A minibinder against a ChsH2 OB-fold domain protein

The starting design was an 88-residue minibinder built from beta strands, and it sat against its target by pairing backbone with backbone. That target was a ChsH2 C-terminal OB-fold domain-containing protein from the Parcubacteria group. Every structure and binding outcome here was computed, and none was measured in an assay.

Target sequence: MKKGVITTNPLRIRIPRTVEHVHNYGKISRYFRELAQHRVLATSCVNPKCLRPKTYLPPRADCPECWEPMEWKLVGSDGTKGKIATFSVVHYPGAGYEEDIKRVGSKLPSIIVYVEFPGADTKIMSRLENCDPKNVFIGMEVEARFWKNTAIRQRATHTCLDLYFVPA

Starting binder sequence: DYEDFYLINEIYAKSKSGKRYVLKAYRREDDDGSYEYAFELYDDKTREELEIEIFEHYDDDDDGVSFELYYDGIYFFFDEFGFSVDFV

Predicted starting complex, target first:
């Protein structure tokens, strides 16, 4: 039975190397600094002329609909509950993902979730821990947690890895 | 026909109408070290396999490849780094 099989480019040459990414996040750098303090910030469009004002998580500096600057809004901290909107069970990691698993101590299969936070109109992608993949479902209630050891080791460059979710 | 494929990823999504789906992504390694990918979409409730069309994209700059599928208002995107889901 043939199911959309697609062959990758056979001329591809692999030259392995390690890359460190250093990013300037500009106006949204506050998001990462506040995550290190276990505070989850979103940005909200407050322009009365905007046709589709929303609260964005992850935050955006300017509204995608009206292009005006947005206001910061605290939407969560340790134990804040959200709901799974979509999820993926990952049996084989992509390129470089194996090193991320080693750093955070996760094992395979791993669970990637998109979570709806109260007070935000968009979804945040993160990991679901302490859950058998067979027990995960769309609509499942989860709660926010922060990796203490990961944050200490990687606070300079990887503060977004501090946030994860567990079953509520 | 495609023996030796192994499951790499299962992506669960719900359409605006509330229908639930699971996209199963499979991979195998060819003799030259390249990968072949296969995809199956199922209704998560009935377990019925659904007919799909996969669109493949090559990135000429870094010789990367990505796959996309649209079904019932759900956009599935998958590449060698991971997956994403978007809603229309």
């Amino acid at each position: 039975m043939k199911k959309g099989v697609i062959t990758t480019n056979p001329l591809r040459i692999r030259i392995p190397r390690t890359v460190e990414h250093v990013h300037n996040y500009g106006k949204i750098s506050r998001y990462f600094r506040e995550l290190a303090q276990h505070r989850v910030l979103a940005t909200s469009c407050v322009n009365p002329k905007c046709l589709r004002p929303k609260t964005y998580l992850p935050p955006r500096a300017d509204c995608p609909e009206c292009w005006e600057p947005m206001e910061w809004k605290l939407v969560g901290s340790d134990g804040t509950k959200g709901k799974i909107a979509t999820f993926s069970v990952v049996h084989y990691p992509g390129a470089g993902y194996e090193e991320d698993i080693k750093r955070v101590g996760s094992k395979l299969p791993s669970i990637i979730v998109y979570v709806e936070f109260p007070g935000a109109d968009t979804k945040i992608m993160s990991r679901l821990e302490n859950c058998d993949p067979k027990n995960v479902f769309i609509g499942m209630e989860v709660e926010a947690r922060f990796w203490k050891n990961t944050a200490i080791r990687q606070r300079a460059t990887h503060t977004c890895l501090d946030l994860y979710f567990v079953p509520a | 026909d495609y023996e030796d494929f192994y499951l790499i990823n299962e992506i669960y999504a719900k359409s605006k109408s509330g229908k639930r789906y699971v996209l199963k992504a499979y991979r195998r390694e060819d003799d030259d070290g390249s990968y072949e990918y296969a995809f199956e979409l199922y209704d998560d409730k009935t377990r019925e396999e659904l007919e799909i069309e996969i669109f493949e994209h090559y990135d000429d700059d870094d010789d990367g490849v990505s796959f996309e599928l649209y079904y019932d208002g759900i956009y599935f995107f998958f590449d060698e780094f991971g997956f994403s889901v978007d809603f229309v």

The binder's first strand ran along target residues 86 to 92, while its third strand paired with target Ile6 and Thr8. Binder Phe83 rested against target Ser88, Ile112 and Tyr114. At each step, a script mutated the best design so far, which we will call the reference.

1. With binder phenylalanine 87 changed to proline and valine 88 to glutamine, predicted binding was about the same as for the reference. Neither position had held a lasting contact, and the new glutamine only grazed target Lys123. The starting design remained the reference.

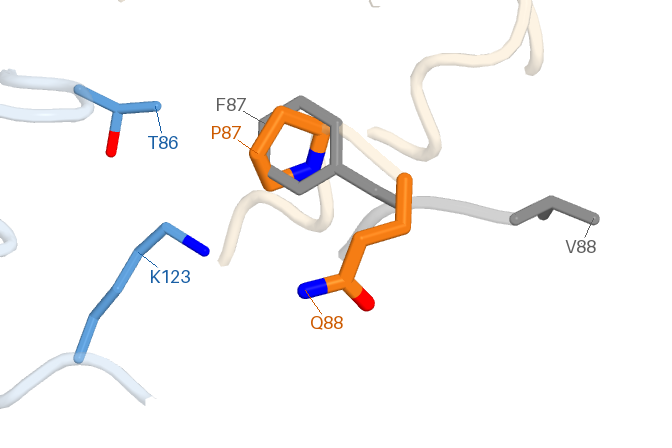
Binder phenylalanine 87 to proline and valine 88 to glutamine, with old side chains gray, new ones orange, and target Thr86 and Lys123 blue. Throughout, dashed lines are the polar contacts of just the one model drawn; the discussion ignores those that don't recur across predictions.

2. When tyrosine 37 to phenylalanine and serine 84 to glutamate were introduced, modelled binding stayed about level, and neither was kept. Binder residue 37 moved its backbone hydrogen bond from target Ile6 to Gly4, and its packing from Thr8 to Ile6, suggesting some tolerance along this loop. Binder residue 84 brushed target Tyr114 in both forms.

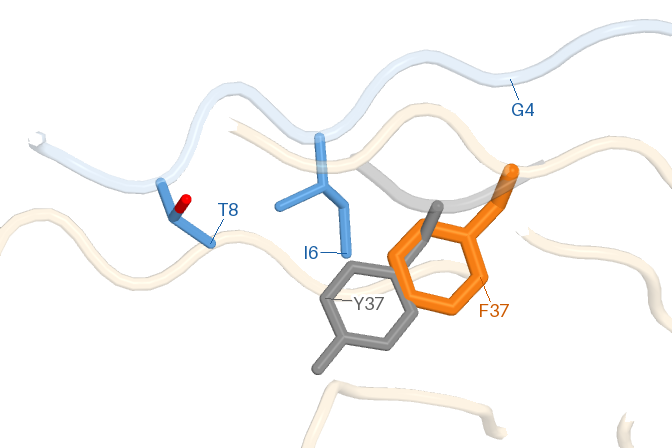
Binder tyrosine 37 to phenylalanine, beside target Gly4, Ile6 and Thr8.

3. The predicted effect of aspartate 1 to tryptophan, phenylalanine 5 to valine, glutamate 40 to tyrosine and phenylalanine 83 to tyrosine was neutral, so the reference stood. The binder shifted, and its Tyr83 added hydrogen bonds with target Ser88 and Tyr114. However, binder residue 40 left target Lys3 and binder Phe67 left target Ile6, perhaps cancelling the gain. Binder Trp1 and Val5 made no lasting contact.

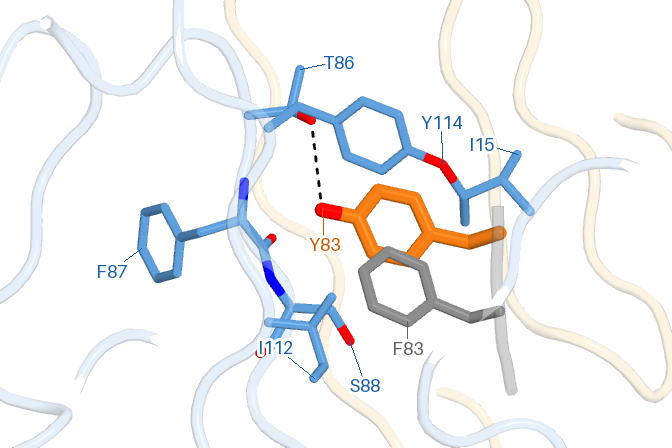
Binder phenylalanine 83 to tyrosine, among target Phe87, Ser88, Ile112 and Tyr114.

4. With phenylalanine 5 changed to leucine, tyrosine 12 to arginine, tyrosine 35 to histidine and phenylalanine 67 to leucine, computed binding was weaker, and the set was dropped. Binder Arg12 still lay against target Phe87 but lost the hydrogen bond to Thr86, while binder His35 lost the bonds to target Thr8. The leucines changed little, so looser backbone pairing was a plausible cause.

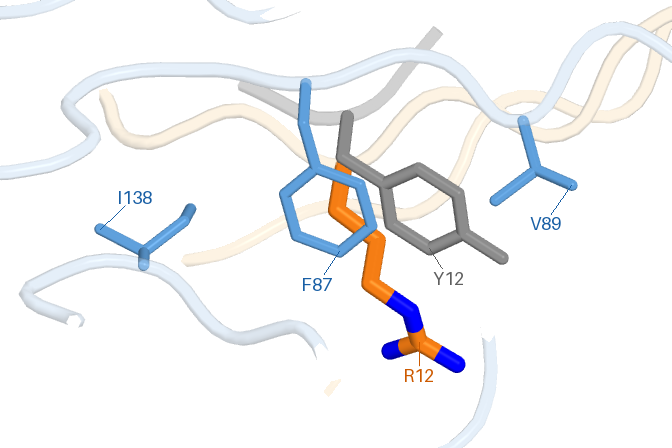
Binder tyrosine 12 to arginine, near target Phe87, Val89 and Ile138.

5. When glutamate 10 to tryptophan and arginine 20 to phenylalanine were introduced, predicted binding weakened sharply, and both were discarded. Binder Glu10 had paired with target Val89 and hydrogen-bonded to His91, whereas binder Arg20 had only skimmed target Ile138. The mutant could not be placed reliably, possibly because a bulky ring could not stand in for the carboxylate beside that histidine.

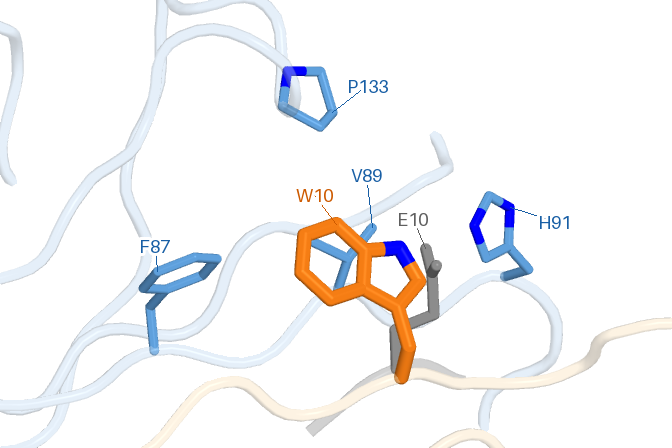
Binder glutamate 10 to tryptophan, with target Phe87, Val89, His91 and Pro133.

6. The effect of glutamate 10 to arginine and tyrosine 12 to methionine was a large reduction in modelled binding, leaving the reference unchanged. No dependable arrangement of the complex emerged. The binder had given up both the acid facing target His91 and the ring against target Phe87, and either loss could have mattered.

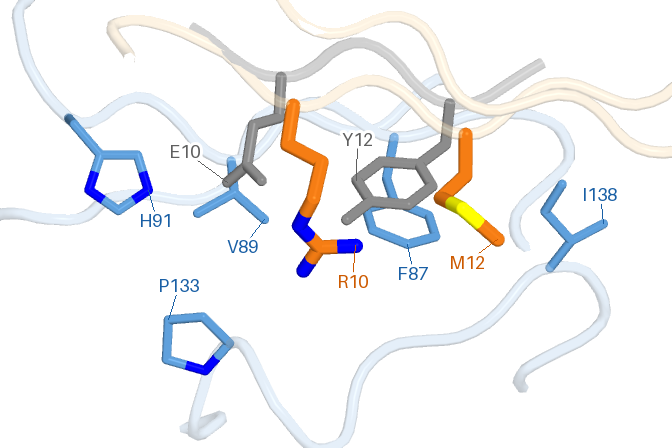
Binder glutamate 10 to arginine and tyrosine 12 to methionine, opposite target Phe87, Val89 and His91.

7. With tyrosine 12 changed to phenylalanine, lysine 14 to glutamate, aspartate 32 to alanine and alanine 38 to threonine, predicted binding was stronger, and this design became the reference. Binder Phe12 kept the pairing and packing with target Phe87, and binder Thr38 settled against target Val5. Binder residues 14 and 32 drew back from target Ile138 and Pro10, respectively. The binder also shifted, taking its Phe67 from target Ile6 to the patch around Ser88 and Tyr114. That reseating may have helped, but no single mutation could be credited.

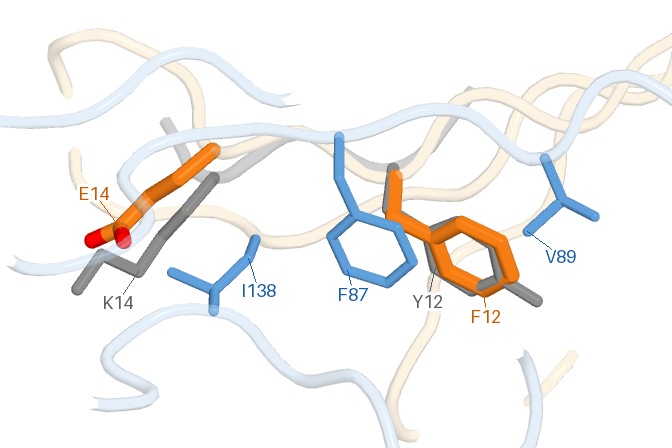
Binder tyrosine 12 to phenylalanine and lysine 14 to glutamate, near target Phe87, Val89 and Ile138.

8. When glutamate 36 to lysine, glutamate 40 to isoleucine, glutamate 80 to asparagine and phenylalanine 81 to leucine entered the new reference, computed binding weakened, and none was retained. Binder Glu36 had engaged target Val5 and Thr7, binder Glu80 had formed a salt bridge with target Arg14, and binder Phe81 had leaned on target Thr8. All these contacts vanished as the binder moved, apparently outweighing a new salt bridge from its Asp62 to the same arginine. Binder residue 40 had no lasting partner either way.

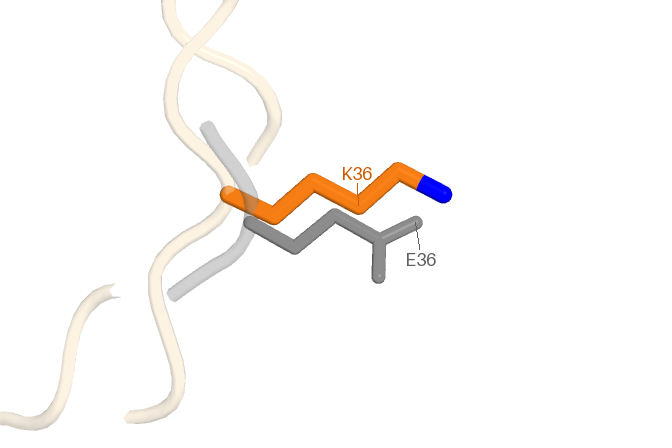
Binder glutamate 36 to lysine, with the old binder overlaid on the new pose and no target residue near enough to draw.

9. The predicted effect of leucine 69 to tyrosine and glutamate 80 to methionine was a reduction in binding, so the reference held. The binder shifted, its residue 69 left target Thr86, and its uncharged Met80 could form no salt bridge with target Arg14. Both replacements of that acid had now accompanied a decline, suggesting that its charge was useful in this reference.

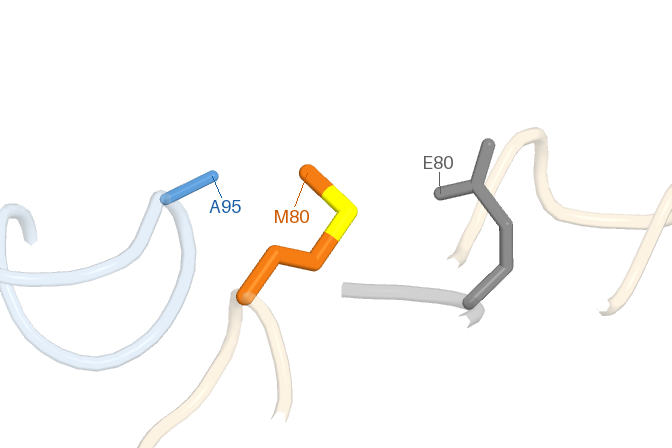
Binder glutamate 80 to methionine near target Ala95, with the old binder overlaid on the new pose.

10. With phenylalanine 12 changed to methionine and tyrosine 37 to asparagine, modelled binding was far weaker, and the pair was rejected. The original rings had rested on target Phe87 and Thr8, respectively. Without them the binder's position became uncertain, perhaps because both of its pairing strands lost support at once.

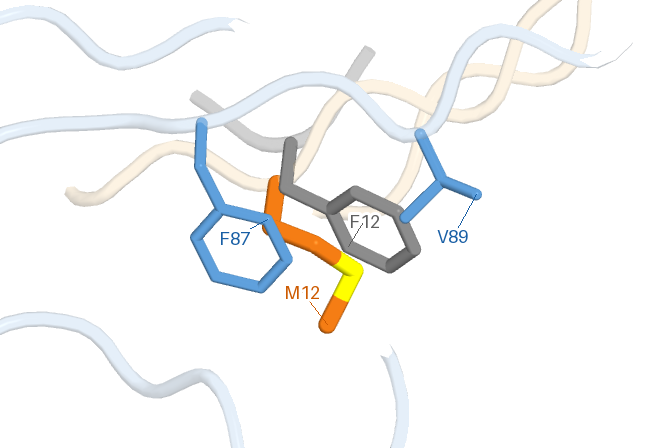
Binder phenylalanine 12 to methionine, beside target Phe87 and Val89.

11. When isoleucine 8, asparagine 9, threonine 38 and glutamate 40 were each changed to tyrosine, predicted binding fell steeply, and the reference stayed. The first three had touched target Tyr92, Val90 and Val5, respectively, while the last had no stable partner. Large rings may have crowded the paired strands, although there was no trustworthy placement to confirm this.

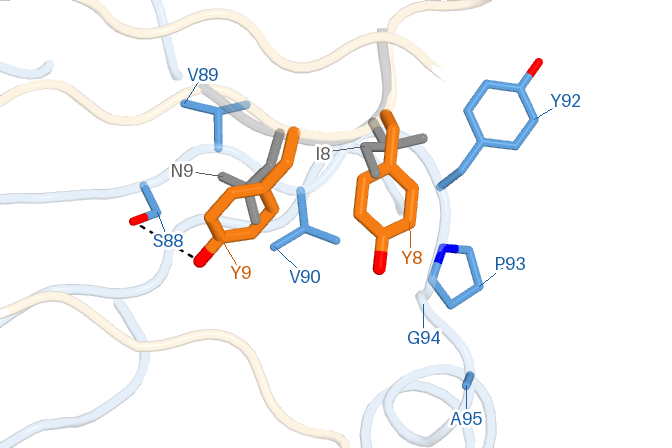
Binder isoleucine 8 and asparagine 9 to tyrosine, along target Ser88, Val90 and Tyr92.

12. The effect of glutamate 10 to lysine and glutamate 36 to serine was a large drop in computed binding, and neither was carried forward. Binder Lys10 kept its backbone pairing with target Val89 but lost the hydrogen bond and packing with His91, probably because lysine cannot accept a hydrogen bond as glutamate's side chain does. Binder Ser36 still bonded to target Thr7 but no longer reached Val5, which may also have contributed.

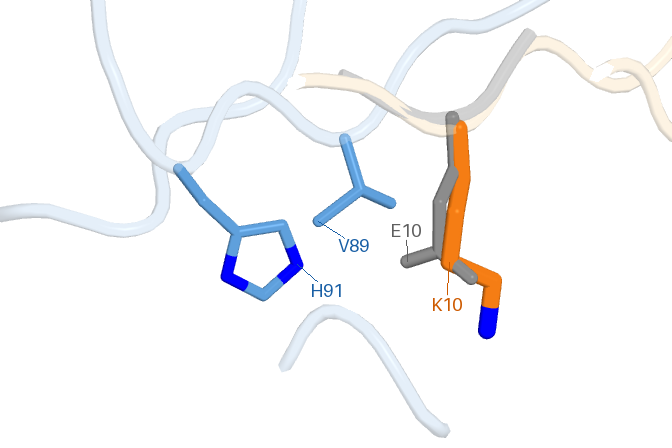
Binder glutamate 10 to lysine, facing target Val89 and His91.

13. With arginine 20 changed to glutamine and phenylalanine 67 to tyrosine, predicted binding was stronger, and both joined the reference. Binder Gln20 touched target Ile138 as the arginine had. Binder Tyr67 kept most of the old ring's packing and added hydrogen bonds to target Thr86 and the backbone of Phe87. A hydroxyl finding polar partners at the edge of a hydrophobic patch seemed the likeliest explanation, though the tyrosine was never tested alone.

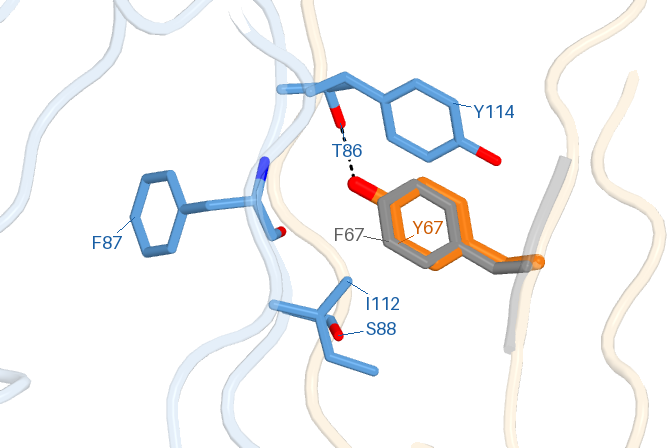
Binder phenylalanine 67 to tyrosine, among target Thr86, Phe87, Ser88, Ile112 and Tyr114.

14. When isoleucine 8 to valine and tyrosine 37 to phenylalanine were introduced, modelled binding stayed about the same, and the reference was retained. Binder Val8, also beta-branched and suited to a strand, preserved the pairing with target His91 and Tyr92. Binder Phe37 lost its hold on target Ile6 and Thr8, a loss possibly offset by a hydrogen bond from binder Asn9 to target Ser88.

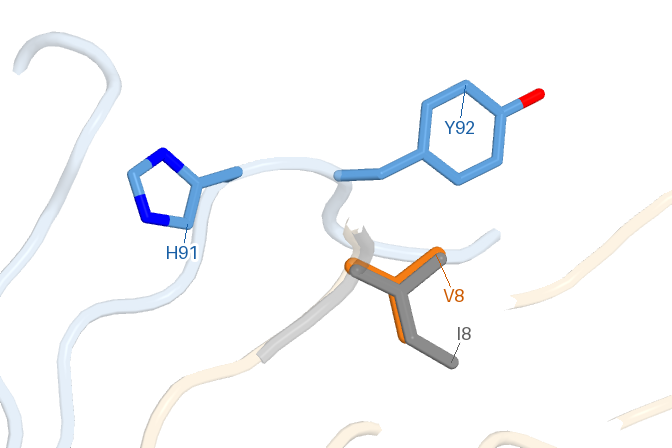
Binder isoleucine 8 to valine, beside target His91 and Tyr92.

15. The predicted effect of phenylalanine 12 to leucine and tyrosine 58 to leucine was a severe reduction in binding, and both were set aside. The mutant had no reliable position on the target. Binder Phe12 had lain against target Phe87, whereas binder Tyr58 had made no lasting contact. This pointed toward the missing ring at position 12, although an effect of residue 58 on the binder's fold remained possible.

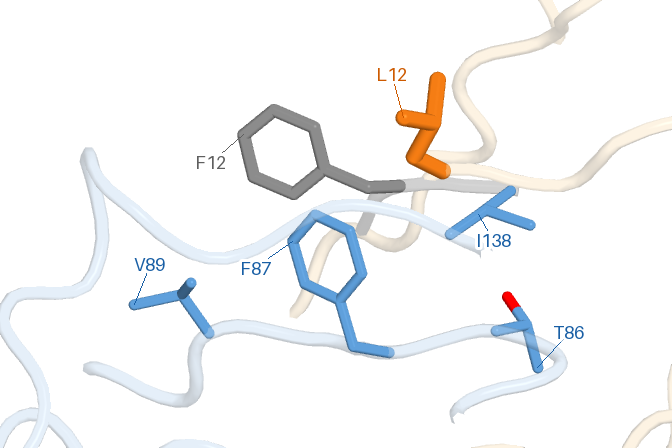
Binder phenylalanine 12 to leucine, with target Thr86, Phe87, Val89 and Ile138.

The best design overall came from step 13, with a confidently modelled interface and far better predicted binding than the start. It carried Phe12, Glu14, Ala32 and Thr38 from step 7, together with Gln20 and Tyr67.

Final binder sequence: DYEDFYLINEIFAESKSGKQYVLKAYRREDDAGSYEYTFELYDDKTREELEIEIFEHYDDDDDGVSYELYYDGIYFFFDEFGFSVDFV

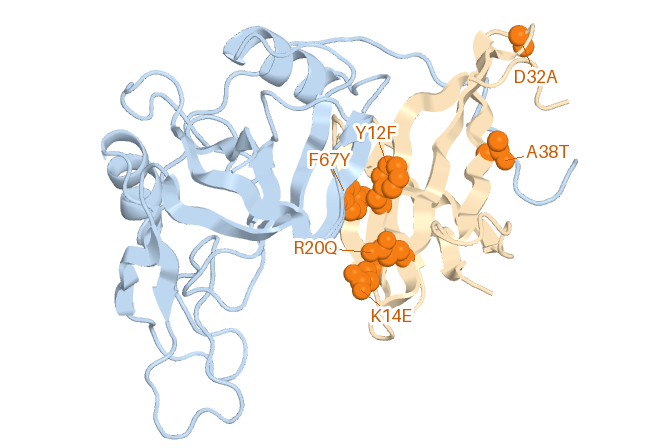
The whole final complex, with the target pale blue, the binder pale orange, and side chains that differ from the start as orange spheres.

So what did this target want from a binder? The predictions favored one strand paired along target residues 86 to 92 and another along target residues 5 to 8. On the first, they favored isoleucine or valine at binder position 8, glutamate at 10 facing target His91, and an aromatic ring at 12 against target Phe87. On the other, they favored glutamate at binder position 36, an aromatic ring at 37 and a compact threonine at 38. Tyrosine at binder position 67 suited the patch around target Thr86 and Tyr114, supplying both packing and hydrogen bonds.

Because mutations always came in groups, these preferences were inferences. Within that limit, the predictions argued against a basic or bulky residue at binder position 10, a non-aromatic residue at 12, removing the acid at 80, and loading the paired strands with several new rings at once.